We start at Gly35 of the target, a residue with no side chain, set in a strand that runs on through Gln36, Leu37, Ile38, Trp39 and Leu40. That strand has an exposed edge, and a binder can lay a strand of its own alongside it. The target is a condensation domain-containing protein from Actinomycetes; domains of this family typically join amino acids during nonribosomal peptide synthesis. Target helices flank the strand, carrying Arg17, Val31, Ala102, Leu106, Gly144 and Ile151.

Target: MLPLTTFDRVELTASQRGNWVARKLAPESSVFCAGQLIWLDGPVDPALFASSVSAVFAETDALRVRFGDDDGVPFQYVDTTTTLSTKIVDIGHGDDQIRVLARGQLTAAPAASAGEPTTNSTLVRRENGTWAWILITDILLVDGYSISLFIRRVAEVY

The binder was a small protein of two helices followed by two strands. Its second strand, roughly residues 54 to 61, paired with the target's edge, while its helices covered the neighboring surface.

Starting binder: DEEEEEELEMLLEQLKNALKKGEITKEELKNILEQLLEFAKEGKKIFEEETPSVTFRFEWVNLDPGMIKMIEEFYEELEEEE

The structures were computer models, and whether each change helped or hurt binding was likewise a computed forecast that no experiment has checked. Each variant was built on the working design, meaning the best one so far.

## Variant 1: p.Phe39Leu

What happened to predicted binding with p.Phe39Leu was that it stayed about where it was. The working design was kept. Phe39, on the binder's second helix, had lain against the target's Ala34, Ile139, Asp143, Gly144 and Ile147. Leu39 kept only Ala34. Both side chains are greasy, and leucine is smaller, which may be why it reached less. The contacts don't explain why losing so much cost so little.

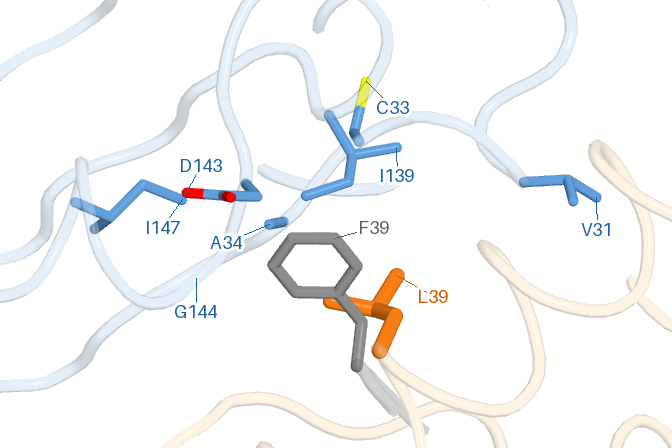
Close-up of p.Phe39Leu, with the old side chain in gray, the new one in orange and target residues, including Ala34, Ile139 and Gly144, in blue. Throughout, dashed lines are the polar contacts of just the one model drawn; some don't hold up in repeat predictions, and the text doesn't count them.

## Variant 2: p.Arg57Tyr

The binder was altered by p.Arg57Tyr. Its predicted grip on the target was thereby kept about as it was, so the working design stood. Residue 57 is in the middle of the binder's second strand. Arginine paired there, backbone to backbone, with the target's Trp39, and formed a salt bridge with Asp41, though it also sat near the like-charged Arg126. Tyrosine kept the pairing and still rested against Trp39 and Asp41. Losing an attraction and a repulsion together may have roughly balanced out.

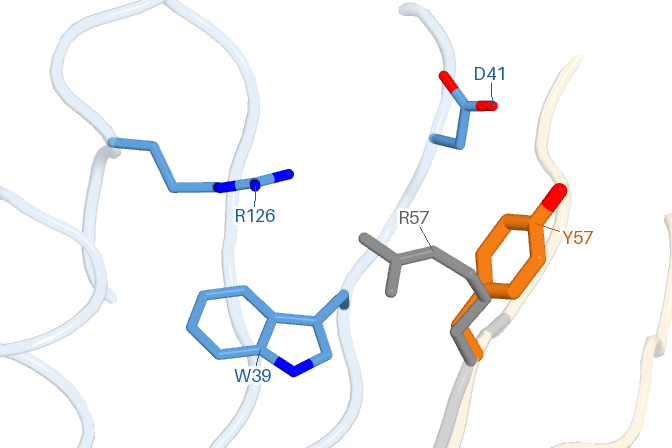
Close-up of p.Arg57Tyr beside the target's Trp39, Asp41 and Arg126.

## Variant 3: p.Glu42Arg + p.Val61Phe + p.Asn62Gly

Computed for p.Glu42Arg + p.Val61Phe + p.Asn62Gly: tighter binding to the target than the working design gave. All three mutations were carried forward. Glu42, late in the second helix, had made no lasting contact; Arg42 lay against the target's Gly144. Val61, near the end of the second strand, had touched Gly35, Ala102, Arg103 and Leu106. Phe61 kept the backbone pairing with Gly35 and reached Gln36, Leu37 and Ile136 as well. Gly62 kept its backbone hydrogen bond to Arg103. The larger greasy ring at 61 probably suited this mostly nonpolar patch, but the three mutations came together, so the credit can't be divided.

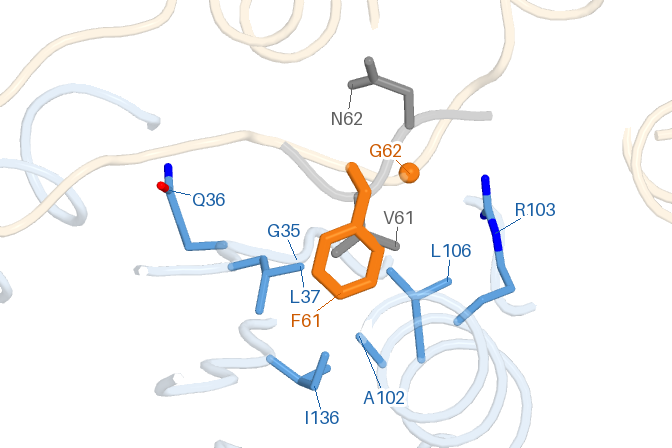
Close-up of p.Val61Phe and p.Asn62Gly near the target's Gly35, Leu37, Ala102, Arg103 and Leu106.

## Variant 4: p.Glu28His

p.Glu28His on the target: a probable impairment, by prediction. The working design was kept. Glu28, at the start of the second helix, had formed a salt bridge with the target's Arg17 and rested on Gly18. His28 kept Gly18 but lost the salt bridge. Nearby, the binder's Glu23 also lost its backbone hydrogen bond to Arg17. The likely reason is charge: histidine has no negative charge to offer an arginine.

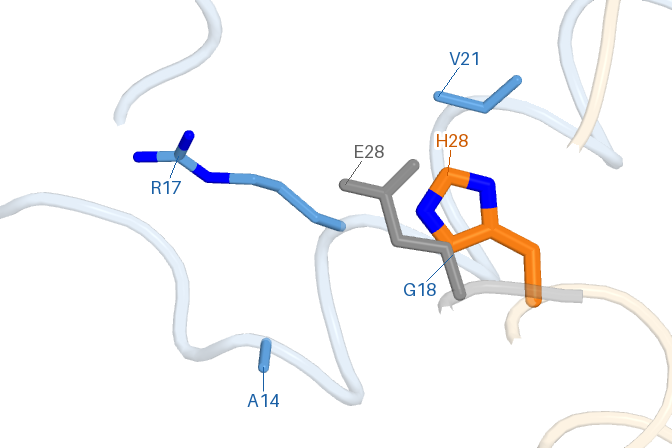
Close-up of p.Glu28His with the target's Ala14, Arg17, Gly18 and Val21.

## Variant 5: p.Leu8Ile + p.Gln14Leu + p.Leu36Met + p.Phe61Asn

What happened to predicted binding with p.Leu8Ile + p.Gln14Leu + p.Leu36Met + p.Phe61Asn was that it went down, and none of the four was kept. On the binder's first helix, Ile8 still met the target's Val31, but Leu14 lost the hydrogen bond that the glutamine side chain had made to the backbone of Leu25. On the second helix, Met36 held on to Val31 and Ile139. In the strand, Asn61 lost the pairing with Gly35 and most of phenylalanine's contacts. A small polar side chain seems a poor stand-in for a greasy ring, though the blame can't be assigned to one mutation.

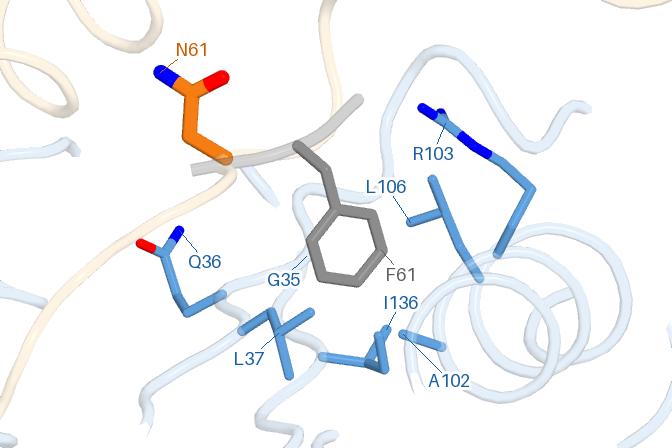
Close-up of p.Phe61Asn near the target's Gly35, Gln36, Leu37, Ala102 and Leu106.

## Variant 6: p.Phe61Tyr

The binder was altered by p.Phe61Tyr. Its predicted grip on the target was thereby loosened, and the working design kept its phenylalanine. This time the mutation stood alone. Phe61 had paired with the target's Gly35 and covered Gln36, Leu37, Ala102, Leu106 and Ile136; Tyr61 made only light contact with Gly35. Tyrosine is close to phenylalanine plus a polar hydroxyl, so that extra group was probably unwelcome among these largely greasy neighbors.

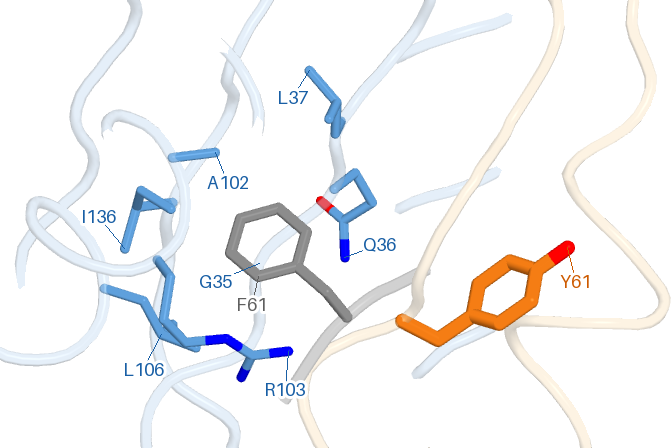
Close-up of p.Phe61Tyr near the target's Gly35, Leu37, Ala102, Leu106 and Ile136.

## Variant 7: p.Glu59His

Computed for p.Glu59His: tighter binding to the target. His59 joined the working design. Residue 59 is in the second strand, paired backbone to backbone with the target's Leu37, and that pairing survived. Glutamate's salt bridge with Arg99 was lost, while the histidine ring settled against Leu37. That contact may have been worth more than the salt bridge, since an aromatic ring suits a greasy leucine better than a charged group does.

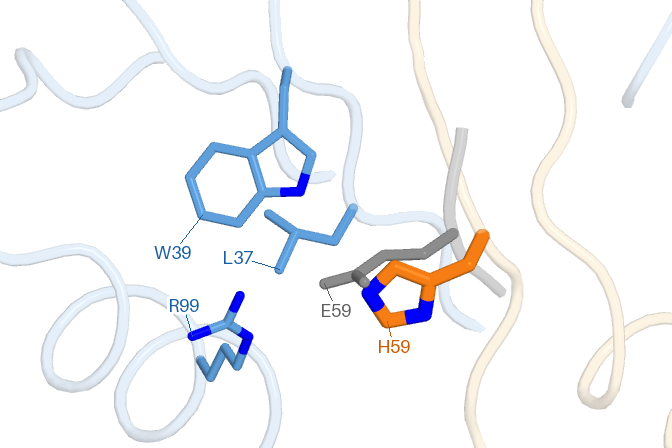
Close-up of p.Glu59His with the target's Leu37, Trp39 and Arg99.

## Variant 8: p.Ser53Lys

p.Ser53Lys on the target: a probable improvement, by prediction, and the mutation was carried forward. Residue 53 is in the loop leading into the second strand. Serine had only brushed the target's Asp41, Gly42 and Pro43. The lysine side chain made a hydrogen bond to the backbone of Tyr158, near the end of the target chain. Lysine's greater length probably made that reach possible.

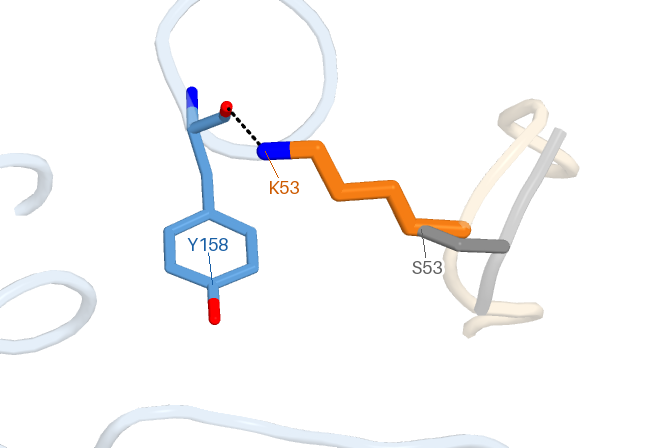
Close-up of p.Ser53Lys with the target's Tyr158.

## Variant 9: p.Lys53Asn

What happened to predicted binding with p.Lys53Asn was that it went down, so Lys53 stayed. Asparagine lost the hydrogen bond to the backbone of the target's Tyr158 and fell back to the same faint contacts with Asp41, Gly42 and Pro43 that serine had made. Asparagine is polar too, but shorter, which suggests that polarity without length was not enough here.

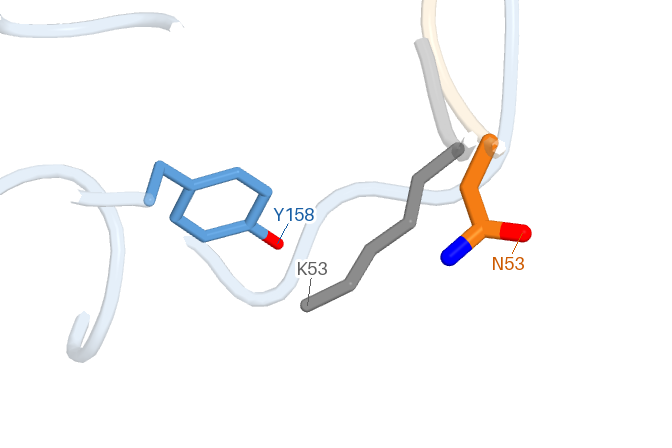
Close-up of p.Lys53Asn with the target's Tyr158.

## Variant 10: p.Leu63Val

The binder was altered by p.Leu63Val. Its predicted grip on the target was thereby loosened, and the working design was unchanged. Leu63, in the loop after the second strand, had made slight contact with the target's Val31, and Val63 made no lasting contact at all. Valine is the smaller of the two, which may be why it fell short. So faint a contact explains the result only thinly.

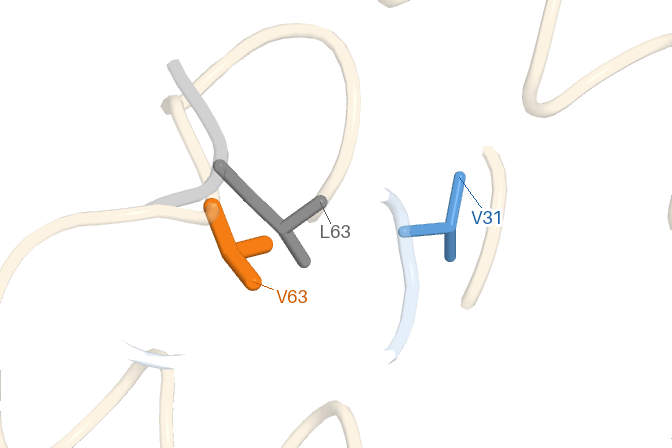
Close-up of p.Leu63Val with the target's Val31.

## Variant 11: p.Phe61Trp

Computed for p.Phe61Trp: far weaker binding to the target. Phe61 stayed. Tryptophan kept the strand pairing with the target's Gly35 and still met Leu37 and Ala102. It lost Gln36 and Leu106, and lay against Arg99 and Arg103 instead. The bigger ring system was probably too large for the place phenylalanine had filled. Backbone pairing alone clearly did not rescue the prediction.

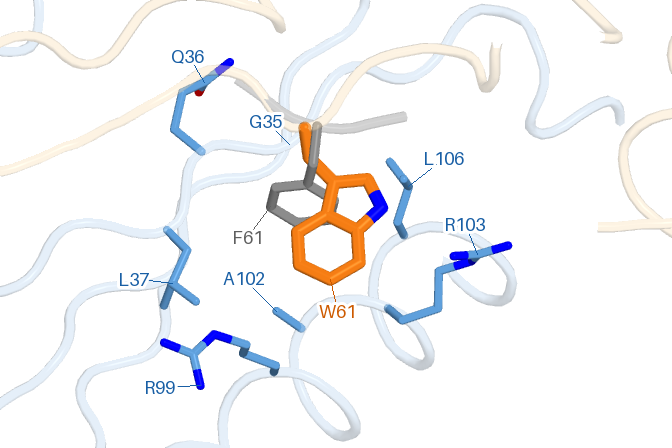
Close-up of p.Phe61Trp near the target's Gly35, Leu37, Arg99, Ala102, Arg103 and Leu106.

## Variant 12: p.Phe58Leu + p.Phe61Asn + p.Gly62Leu + p.Asp64Leu

p.Phe58Leu + p.Phe61Asn + p.Gly62Leu + p.Asp64Leu on the target: a probable and large impairment, by prediction. All four were dropped. In the strand, Leu58 left the target's Ile38 and Ile151 for Gln36, and Asn61 again lost the pairing with Gly35. In the loop beyond, Leu62 gave up the backbone hydrogen bond to Arg103 and rested on Ala34 and Leu106, while Leu64 lost a faint touch on Arg103. Swapping a greasy ring for a small polar group at 61 probably hurt, but the shares can't be separated.

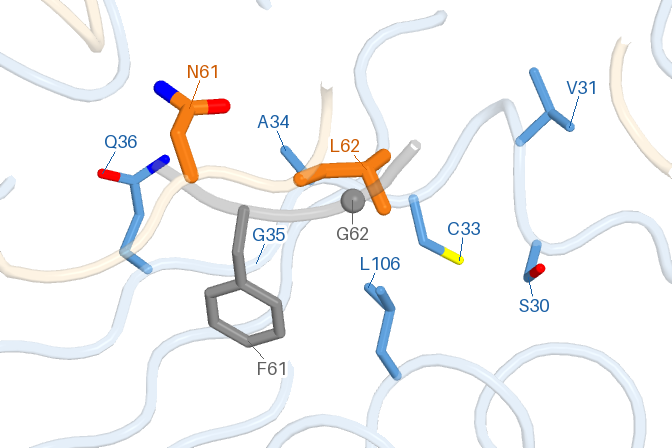
Close-up of p.Phe61Asn and p.Gly62Leu near the target's Ala34, Gly35, Gln36 and Leu106.

## Variant 13: p.Phe56Trp

What happened to predicted binding with p.Phe56Trp was that it went down, and the working design kept Phe56. This residue is in the second strand, facing the target's Ile38, Leu40, Phe49, Trp133 and Ala155. Tryptophan kept all of those and added Ile151 and Val154. Meanwhile, the binder's Thr51 lost Ala155, Glu49 lost Arg152 and Leu36 lost Phe32. The extra bulk may have cost the neighbors their places.

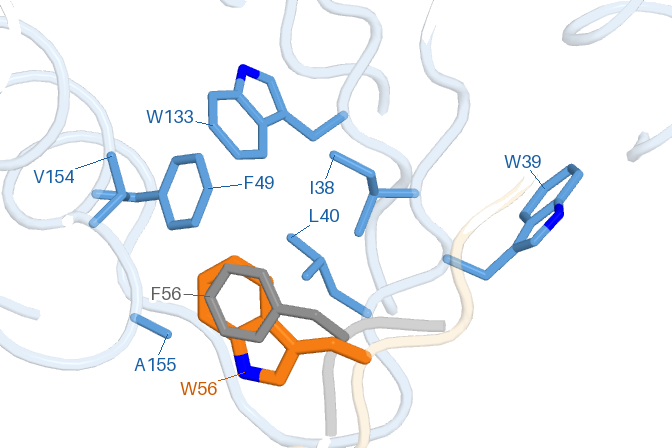
Close-up of p.Phe56Trp with the target's Ile38, Leu40, Trp133, Val154 and Ala155.

## Variant 14: p.Arg42Thr + p.Arg57Trp + p.Phe58Leu

The binder was altered by p.Arg42Thr + p.Arg57Trp + p.Phe58Leu. Its predicted grip on the target was thereby loosened, and none was kept. Thr42 lost arginine's contact with the target's Gly144. Trp57 kept the pairing with Trp39 but not the salt bridge with Asp41. Leu58 held Ile38 and Ile151 and added Gln36. Elsewhere, Lys53 lost its hydrogen bond to Tyr158. Losing arginine's charge and length may have mattered, but nothing here isolates the cause.

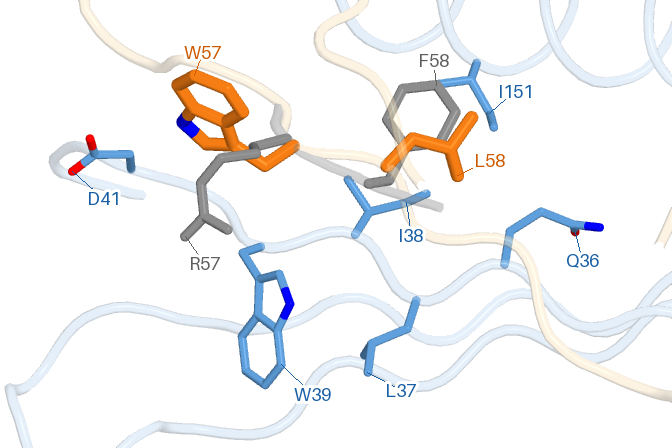
Close-up of p.Arg57Trp and p.Phe58Leu with the target's Gln36, Ile38, Trp39, Asp41 and Ile151.

## Variant 15: p.Arg57Glu

Computed for p.Arg57Glu: weaker binding to the target. Arg57 stayed. Glutamate kept the backbone pairing and the contact with the target's Trp39, but the salt bridge with Asp41 became a meeting of two negative charges. Repulsion is the likely reason. It also fits the tyrosine result: an uncharged residue was tolerated here, a negative one was not.

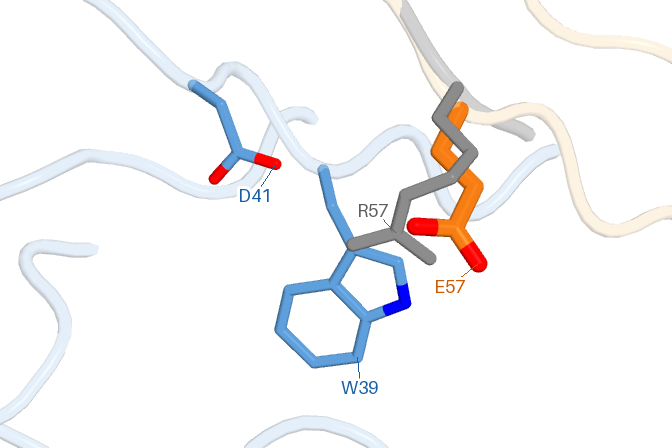
Close-up of p.Arg57Glu with the target's Trp39 and Asp41.

## Variant 16: p.Gln35Lys + p.Glu49Ile + p.Phe56Leu + p.Trp60Ser

p.Gln35Lys + p.Glu49Ile + p.Phe56Leu + p.Trp60Ser on the target: a probable improvement, by prediction, and all four entered the working design. On the second helix, Lys35 gave up a hydrogen bond to the target's Asn19 for one from its side chain to the backbone of Ile139. In the first strand, Ile49 kept Arg152 and added Ile151. In the second, Leu56 lost only Phe49, while Ser60 traded contacts with Gln36, Gly144 and Ile147 for a hydrogen bond to Gln36. Arg42 also gained a hydrogen bond to the backbone of Gly144. Isoleucine probably suited Ile151 better than a charged glutamate would, but the four can't be ranked.

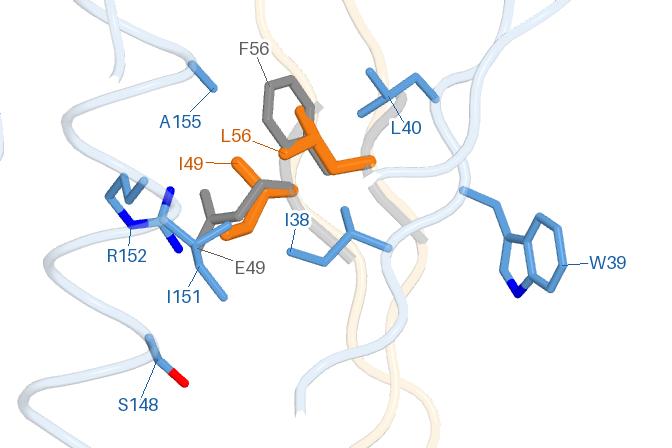
Close-up of p.Glu49Ile and p.Phe56Leu with the target's Ile38, Leu40, Ile151, Arg152 and Ala155.

## The final design

That last working design was the best overall, and it was predicted to bind far better than the starting binder.

Final binder: DEEEEEELEMLLEQLKNALKKGEITKEELKNILEKLLEFAKRGKKIFEIETPKVTLRFHSFGLDPGMIKMIEEFYEELEEEE

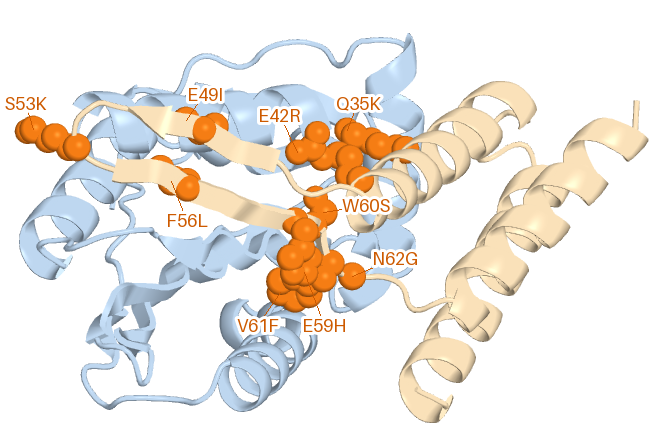
The whole final complex, with the target in pale blue, the binder in pale orange and the side chains that differ from the start shown as orange spheres.

## What this target wants from a binder

The predictions favored a strand laid along the target's edge from Gly35 to Asp41, with the right side chains on it. Position 61 was the most sensitive. Phenylalanine arrived in a winning group, and tyrosine and tryptophan each did worse alone, so the site seems to want a greasy ring of just that size. Asparagine appeared there only in losing groups.

At 59, histidine against Leu37 was favored over glutamate. At 56, tryptophan was disfavored; leucine came in with a winning group, so its own share is unknown. At 57, arginine and tyrosine ranked about the same, and a negative charge near Asp41 was the thing to avoid.

Away from the strand, the predictions favored a negative residue at 28 to meet Arg17, and a long lysine at 53 to reach the backbone of Tyr158, where serine and asparagine fell short. Leucine was preferred to valine at 63. Position 39 accepted either phenylalanine or leucine. Arg42, Lys35, Ile49 and Ser60 all belong to the best design, but each was tested only in company, so their separate worth remains open.